Reshaping a nanobody against ribosome-binding factor A

Our target is bacterial ribosome-binding factor A: MPDEKRKRRIEELIQRELGRILLKHPKRGIFTKITLTSVSIAADLSVAKVFFSVFDEIKAEEAKKMLQEEAVFLRKSLAHDLNLRLTPRLNFIYDESIKRGQKLSELIDAAVASDERKRDT

Our starting binder is a nanobody, numbered sequentially along its chain: QVQLQESGGGLVQAGGSLTLSCAVSGLTDAIEDVGWFRQAPGKEREFVAAINWDDGSTYYTDSVKGRFTISRDNAKNTVFLQMNSLKPEDTAVYYCAARLVINPGKPSDEDAYNYWGQGTQVTVSS

In silico complex, binder last:
């Protein structure tokens, strides 16, 4: 089983390579609107949770549905591009943290102006 | 994509020395190990040595321990195999290979390596 440093390097590799694959997808314009925010790999490397966001929240369910429909293709593309024999299954999860950060920032700005600086996601 | 290009092979007399180089490019930040393998005529390809890309740990097959040294030039992404006290049994095509962090396995496990160079011939004459 990989140590924490190796696990994070694996997660960064998957995130980068899947992001590239999504941008090159020939028939899905929505994939160009998706941002992969993080990857969490299981300790046995069997499954990767792939967190994503979309700029337009209304499109989030559509993006999730399309990612899930294409999950097998995306997994195979990843395996091909990295010459892998064993590739984790991909589980796409909408990243709510950007939405929560924006909502909290708006509430703080409206209630009191004294704390003008907020860190977003 | 990782690209590997070997150089430095040639003909050398027994007892002599030779240094092989492997230039590594592409997804270099995703590499776990770079290894050297060799294949003699009529034999299966076998592990020679490997170096861990992160901490520099080295691994050798028993028959080359004390004679071969693997090292890395971090600035140039180049791996070296210094071969001393060469024997006719070391005659082979030497391959450089890279294993990505996502691939499980040991540095000596041929099947764990994702990318391979074209090979360079080393011939040790008696």
């Amino acid at each position: 089983m990989p140590d924490e440093k190796r696990k994070r390097r694996i997660e960064e590799l998957i995130q980068r390579e899947l992001g590239r694959i999504l941008l090159k997808h020939p028939k899905r314009g929505i994939f160009t609107k998706i941002t992969l925010t993080s990857v969490s790999i299981a300790a046995d490397l069997s499954v990767a949770k792939v967190f994503f966001s979309v700029f337009d929240e209304i499109k989030a369910e559509e993006a999730k549905k399309m990612l899930q429909e294409e999950a097998v293709f995306l997994r195979k593309s990843l395996a091909h591009d990295l010459n892998l024999r064993l590739t984790p299954r991909l589980n796409f999860i909408y990243d709510e943290s950007i939405k929560r950060g924006q909502k909290l920032s708006e509430l703080i700005d409206a209630a009191v102006a004294s704390d003008e600086r907020k860190r977003d996601t | 994509q990782v690209q590997l290009q070997e150089s430095g092979g040639g003909l050398v007399q027994a007892g002599g020395s030779l240094t092989l180089s492997c230039a590594v490019s592409g997804l270099t930040d995703a590499i776990e190990d770079v290894g050297w393998f060799r294949q003699a005529p009529g034999k299966e390809r076998e592990f020679v040595a490997a170096i861990n890309w992160d901490d520099g740990s080295t691994y050798y097959t028993d028959s080359v321990k004390g004679r071969f040294t693997i090292s890395r030039d971090n600035a140039k992404n180049t791996v070296f195999l210094q071969m001393n006290s060469l024997k006719p049994e070391d005659t082979a095509v030497y391959y450089c290979a890279a294993r990505l962090v996502i691939n499980p396995g040991k540095p000596s496990d041929e099947d764990a390596y994702n990318y391979w160079g074209q090979g360079t011939q080393v011939t040790v004459s008696s």

Every structure here is computed, as is every judgment of whether an edit helps, harms or preserves binding; nothing is measured.

We begin with the starting design as the running best. The first candidate puts aspartate in place of Val101 and isoleucine in place of Tyr115, both in the binder's CDR3 loop. Val101 rests against the target's Arg9 and Ile10, and its backbone hydrogen-bonds to Arg6. Tyr115 lies against target Leu82 and Asn83 and hydrogen-bonds to the backbone of Asp81. The thing to know about this pair is that it greatly weakens the predicted interaction. No reliable bound arrangement emerges. Burying a charge beside Ile10 could be costly, as could losing the ring at 115.

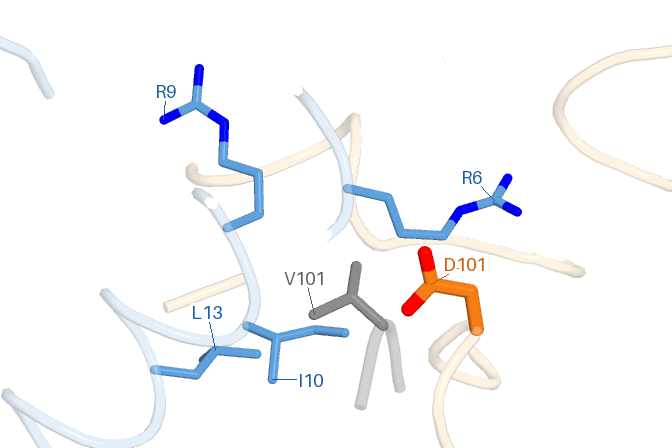
Aspartate in place of Val101 near target Arg6, Arg9, Ile10 and Leu13, with the old side chain gray, the new one orange and the target's residues blue. Here and below, any dashes link polar atoms that lie close in one sampled model; only those that persist from model to model count as bonds in the text.

Next comes glutamate in place of Val101, with glutamine in place of Asp29 in CDR1. Asp29 forms a salt bridge with target Arg16 and a backbone hydrogen bond to Arg9. The modelled complex holds together far less tightly than with the running best. Its geometry is uncertain, but a second acid at 101 suggests that nearby arginines do not make this a good site for negative charge. The loss of Asp29's charge may matter too.

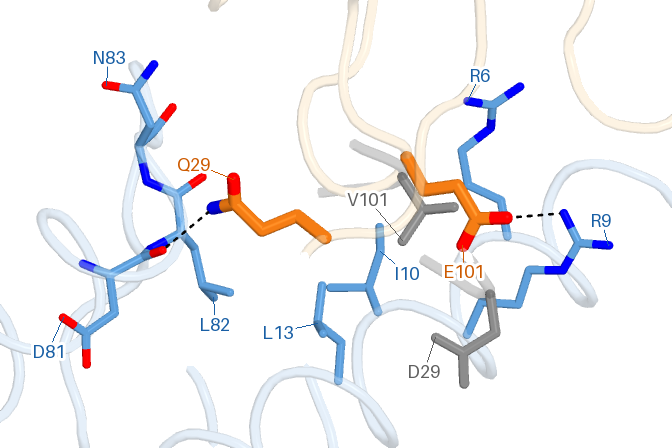
Glutamate in place of Val101 and glutamine in place of Asp29, with target residues including Arg6, Arg9 and Ile10.

Now take leucine in place of Val101, with aspartate in place of Arg99, a CDR3 residue whose positive charge sits close to the target's Arg6. Seemingly, this variant's computed affinity is far lower than that of the running best. Again the binder cannot be placed with confidence. Leucine may fit valine's space poorly, or Arg99 may support the loop; we cannot separate the two.

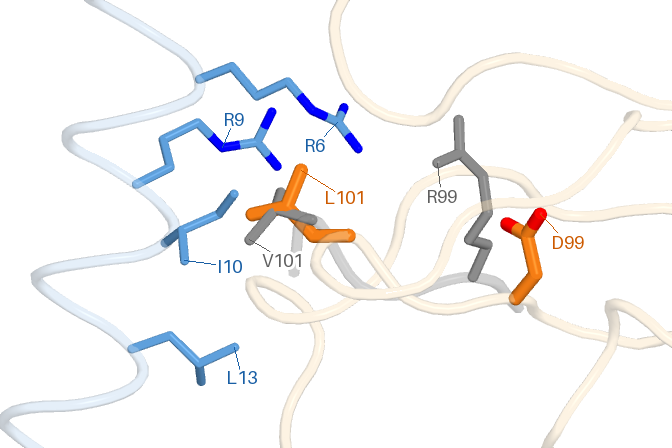
Leucine in place of Val101 and aspartate in place of Arg99, with target Arg6, Arg9, Ile10 and Leu13.

Consider lysine in place of Arg99 alone, still beside target Arg6. Carrying this edit, the binder is predicted to bind worse than the running best. Lysine makes no lasting target contact. The binder's Glu32 trades its salt bridge with Arg9 for one with Arg6, and its Tyr115 loses touch with Leu82. So arginine may help organize its neighbors, despite the apparent repulsion.

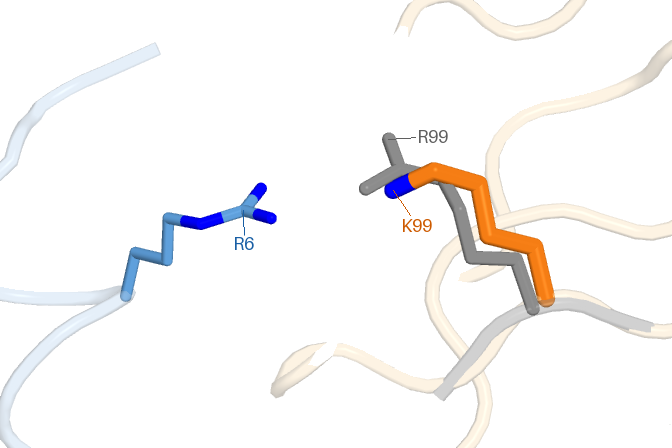
Lysine in place of Arg99, with target Arg6.

The next candidate has glutamate in place of Asp29, the partner of target Arg16, and leucine in place of Asn114. That CDR3 asparagine hydrogen-bonds to the backbone of target Leu82 and Asn83. For this pair, the prediction is a large regression from the running best. There is no trustworthy complex to inspect, but leucine's side chain cannot hydrogen-bond, which offers a plausible reason.

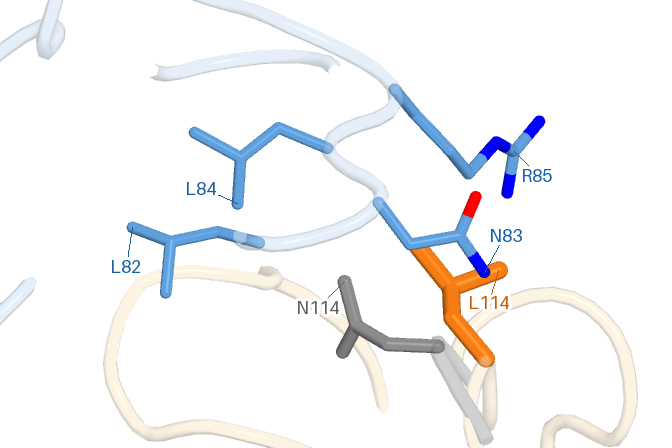
Leucine in place of Asn114, with target Leu82, Asn83, Leu84 and Arg85.

We turn to glutamate in place of Asp111, which only grazes target Arg85 from CDR3, and isoleucine in place of Tyr115, the ring against target Leu82 and Asn83. What to know here is that the edits sharply weaken the modelled interaction. No dependable placement results. Isoleucine at 115 now appears in two poor candidates, hinting that a flat ring suits this surface, though neither isolates it.

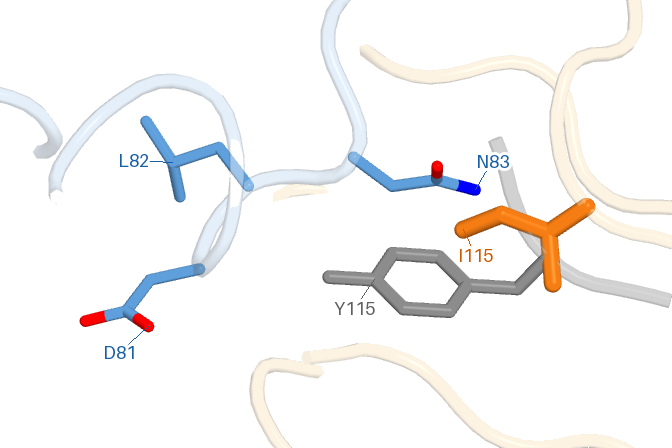
Isoleucine in place of Tyr115, with target Asp81, Leu82 and Asn83.

Now we have valine in place of Asp29, which pairs with target Arg16, and serine in place of Ile102. This CDR3 isoleucine nestles among the target's Ile10, Leu13, Ile14, Leu84 and Pro88. The complex is expected to be far less tight than with the running best. Its structure is unsettled. Small, polar serine would probably leave that greasy pocket unfilled, and valine also forfeits a salt bridge.

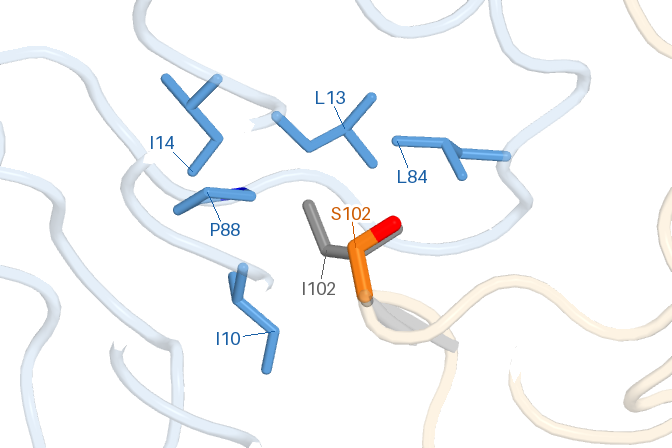
Serine in place of Ile102, with the variant laid onto the earlier design's pose beside target Ile10, Leu13, Ile14, Leu84 and Pro88.

Next is isoleucine in place of Pro104, a CDR3 residue that just brushes target Arg6. This variant's affinity, as computed, is higher than that of the running best. Isoleucine reaches the target's Pro2 and Leu45, while the binder's Glu32 adds a salt bridge with Arg6. The gain probably comes from covering nonpolar surface that proline misses. This becomes the running best.

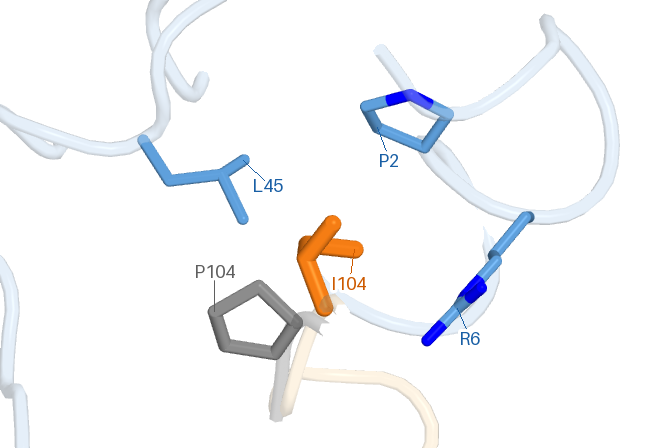
Isoleucine in place of Pro104, with target Pro2, Arg6 and Leu45.

On that design we try tryptophan in place of Ile31, whose CDR1 backbone hydrogen-bonds to target Arg9, and phenylalanine in place of Asp111, at the fringe of target Arg85. Carrying both, the binder is predicted to bind better than the running best. Tryptophan keeps the backbone bond, and phenylalanine still only skims Arg85. The binder's Leu100 gains contact with Leu13, while its Asn114 loses a bond to the backbone of Asn83. These contacts do not clearly explain the gain. Both edits go forward.

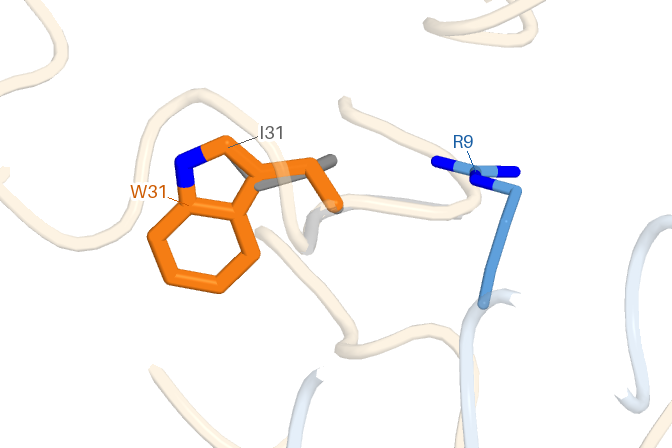
Tryptophan in place of Ile31, with target Arg9.

Then comes lysine in place of Leu27, which lightly touches target Arg16, Glu17 and Leu82 from CDR1, and isoleucine in place of Leu100, which lies against target Leu13 and Leu82 from CDR3. The computed verdict is a steep regression from the running best. No convincing complex forms. Lysine might be repelled by Arg16, or isoleucine's earlier branch might fit badly between the target's leucines.

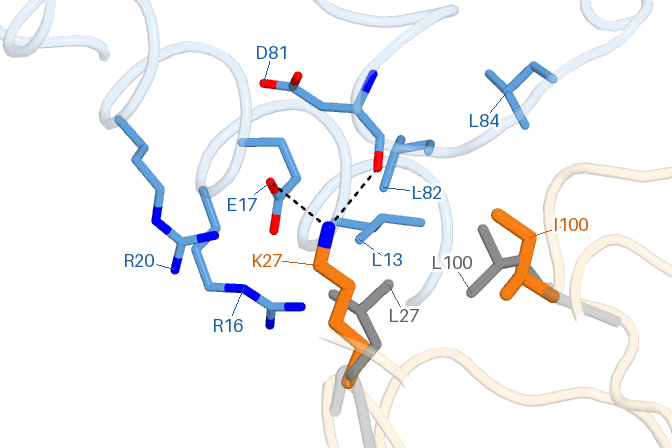
Isoleucine in place of Leu100 and lysine in place of Leu27, with target residues including Leu13, Arg16, Glu17 and Leu82.

Take aspartate in place of Glu32, the CDR1 residue that forms salt bridges with both Arg6 and Arg9 of the target. The thing to know about this edit is that it weakens the predicted interaction. Aspartate holds Arg6 but loses Arg9. Among other shifts, the binder's Asn103 loses its backbone bond to Arg6, and its Ile104 moves from Pro2 to Arg6. One carbon shorter, aspartate apparently cannot span both arginines.

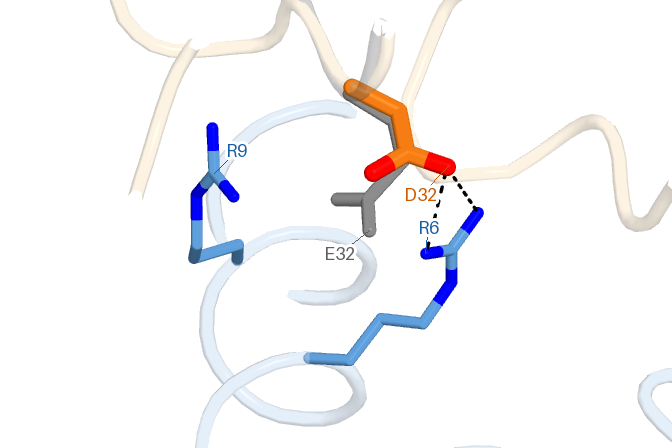
Aspartate in place of Glu32, with target Arg6 and Arg9.

Now consider tyrosine in place of Asp29, still paired with target Arg16, and phenylalanine in place of Tyr115, which here touches target Asn83 and hydrogen-bonds to the backbone of Leu82. The modelled complex is tighter than with the running best. The new tyrosine lies along target Glu12, Leu13 and Arg16 and hydrogen-bonds to Glu17, while phenylalanine rests on Leu82 and Asn83. The binder's Leu27 and Ile102 also gain contact with Glu17 and Leu13, respectively. Broader packing may outweigh the lost salt bridge and hydroxyl, though neither edit can claim the credit alone. We keep both.

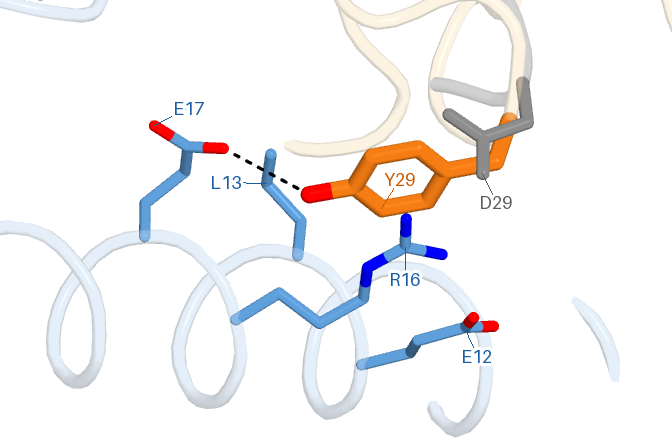
Tyrosine in place of Asp29, with target Glu12, Leu13, Arg16 and Glu17.

The next candidate puts tyrosine in place of Asn103, whose CDR3 backbone bonds to target Arg6, and aspartate in place of Phe111, which now leans on target Arg85 and bonds to it through its backbone. Seemingly, the predicted affinity is far below that of the running best. Both backbone bonds survive, and tyrosine adds contact with Leu84 and Arg85, including a bond to the latter's backbone. Aspartate loses the ring's packing, but the contacts hardly account for so large a drop.

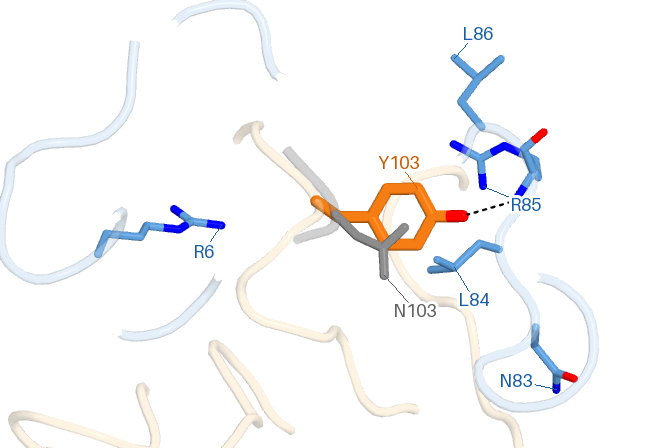
Tyrosine in place of Asn103, with target residues including Arg6, Leu84 and Arg85.

Here is isoleucine in place of Leu27, now against target Glu17 and Leu82, with threonine in place of Tyr29, which covers target Glu12, Leu13 and Arg16 and bonds to Glu17. With these edits, the binder is expected to bind worse than the running best. Isoleucine makes only glancing contacts, threonine offers just a hydrogen bond to Arg16, and the binder's Ile102 loses Leu13. Thinner coverage of the target's helix is the likely cost.

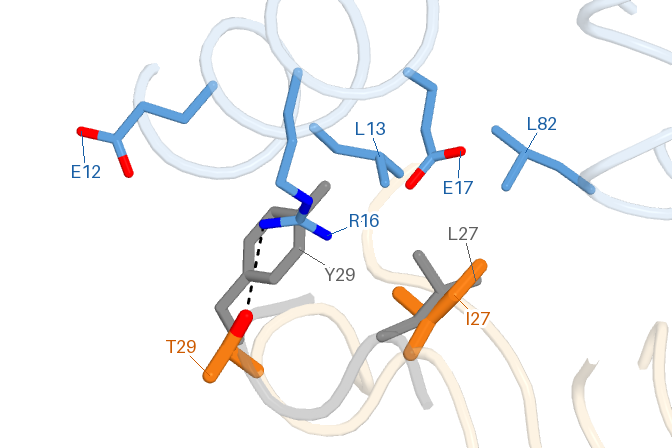
Threonine in place of Tyr29 and isoleucine in place of Leu27, with target Glu12, Leu13, Arg16, Glu17 and Leu82.

We now try tryptophan in place of Ile102, seated among target Ile10, Leu13, Leu84 and Pro88. For this edit, the prediction is a large regression from the running best. The binder has no credible placement. Tryptophan is probably too bulky; together with the serine candidate, this suggests a pocket that needs a medium-sized nonpolar occupant.

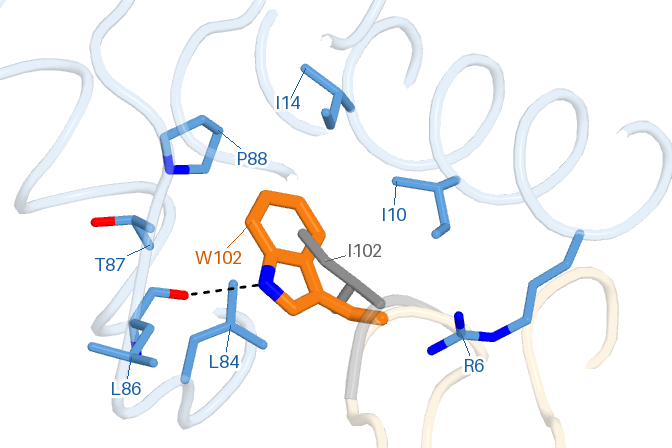
Tryptophan in place of Ile102, with target residues including Ile10, Ile14, Leu84 and Pro88.

The best design overall therefore carries Tyr29, Trp31, Ile104, Phe111 and Phe115. It has a confidently modelled interface and is predicted to bind far better than the starting nanobody.

Its sequence is: QVQLQESGGGLVQAGGSLTLSCAVSGLTYAWEDVGWFRQAPGKEREFVAAINWDDGSTYYTDSVKGRFTISRDNAKNTVFLQMNSLKPEDTAVYYCAARLVINIGKPSDEFAYNFWGQGTQVTVSS

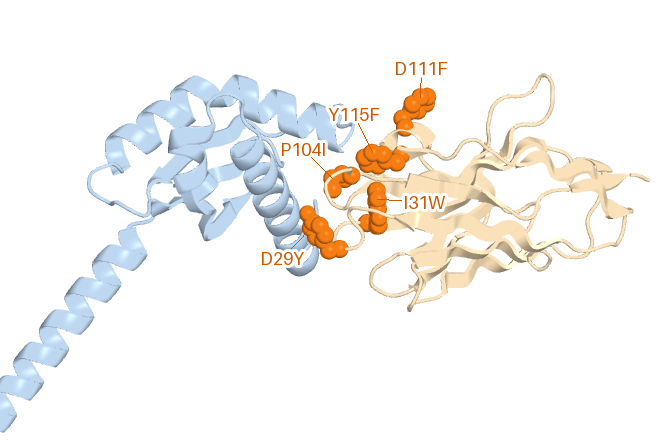
The whole final complex, with the target pale blue, the binder pale orange and the side chains that differ from the start as orange spheres.

So what does this target want? The predictions favor a closely fitted nonpolar core from CDR3: isoleucine at binder position 102, flanked by Leu100 and Val101, with isoleucine at 104 reaching target Pro2 and Leu45. Around it, they favor glutamate at 32 to span target Arg6 and Arg9, arginine at 99, and asparagine at 114 for hydrogen bonds near target Leu82 and Asn83. At the edges they favor aromatic rings at 29, 31, 111 and 115, though these arrive in pairs.

They argue against tryptophan at 102, a shorter acid at 32 and lysine at 99. Less certainly, because other edits come along, they disfavor serine at 102, acids or leucine at 101, tyrosine at 103, leucine at 114, isoleucine at 115, and replacing the leucines at 27 and 100.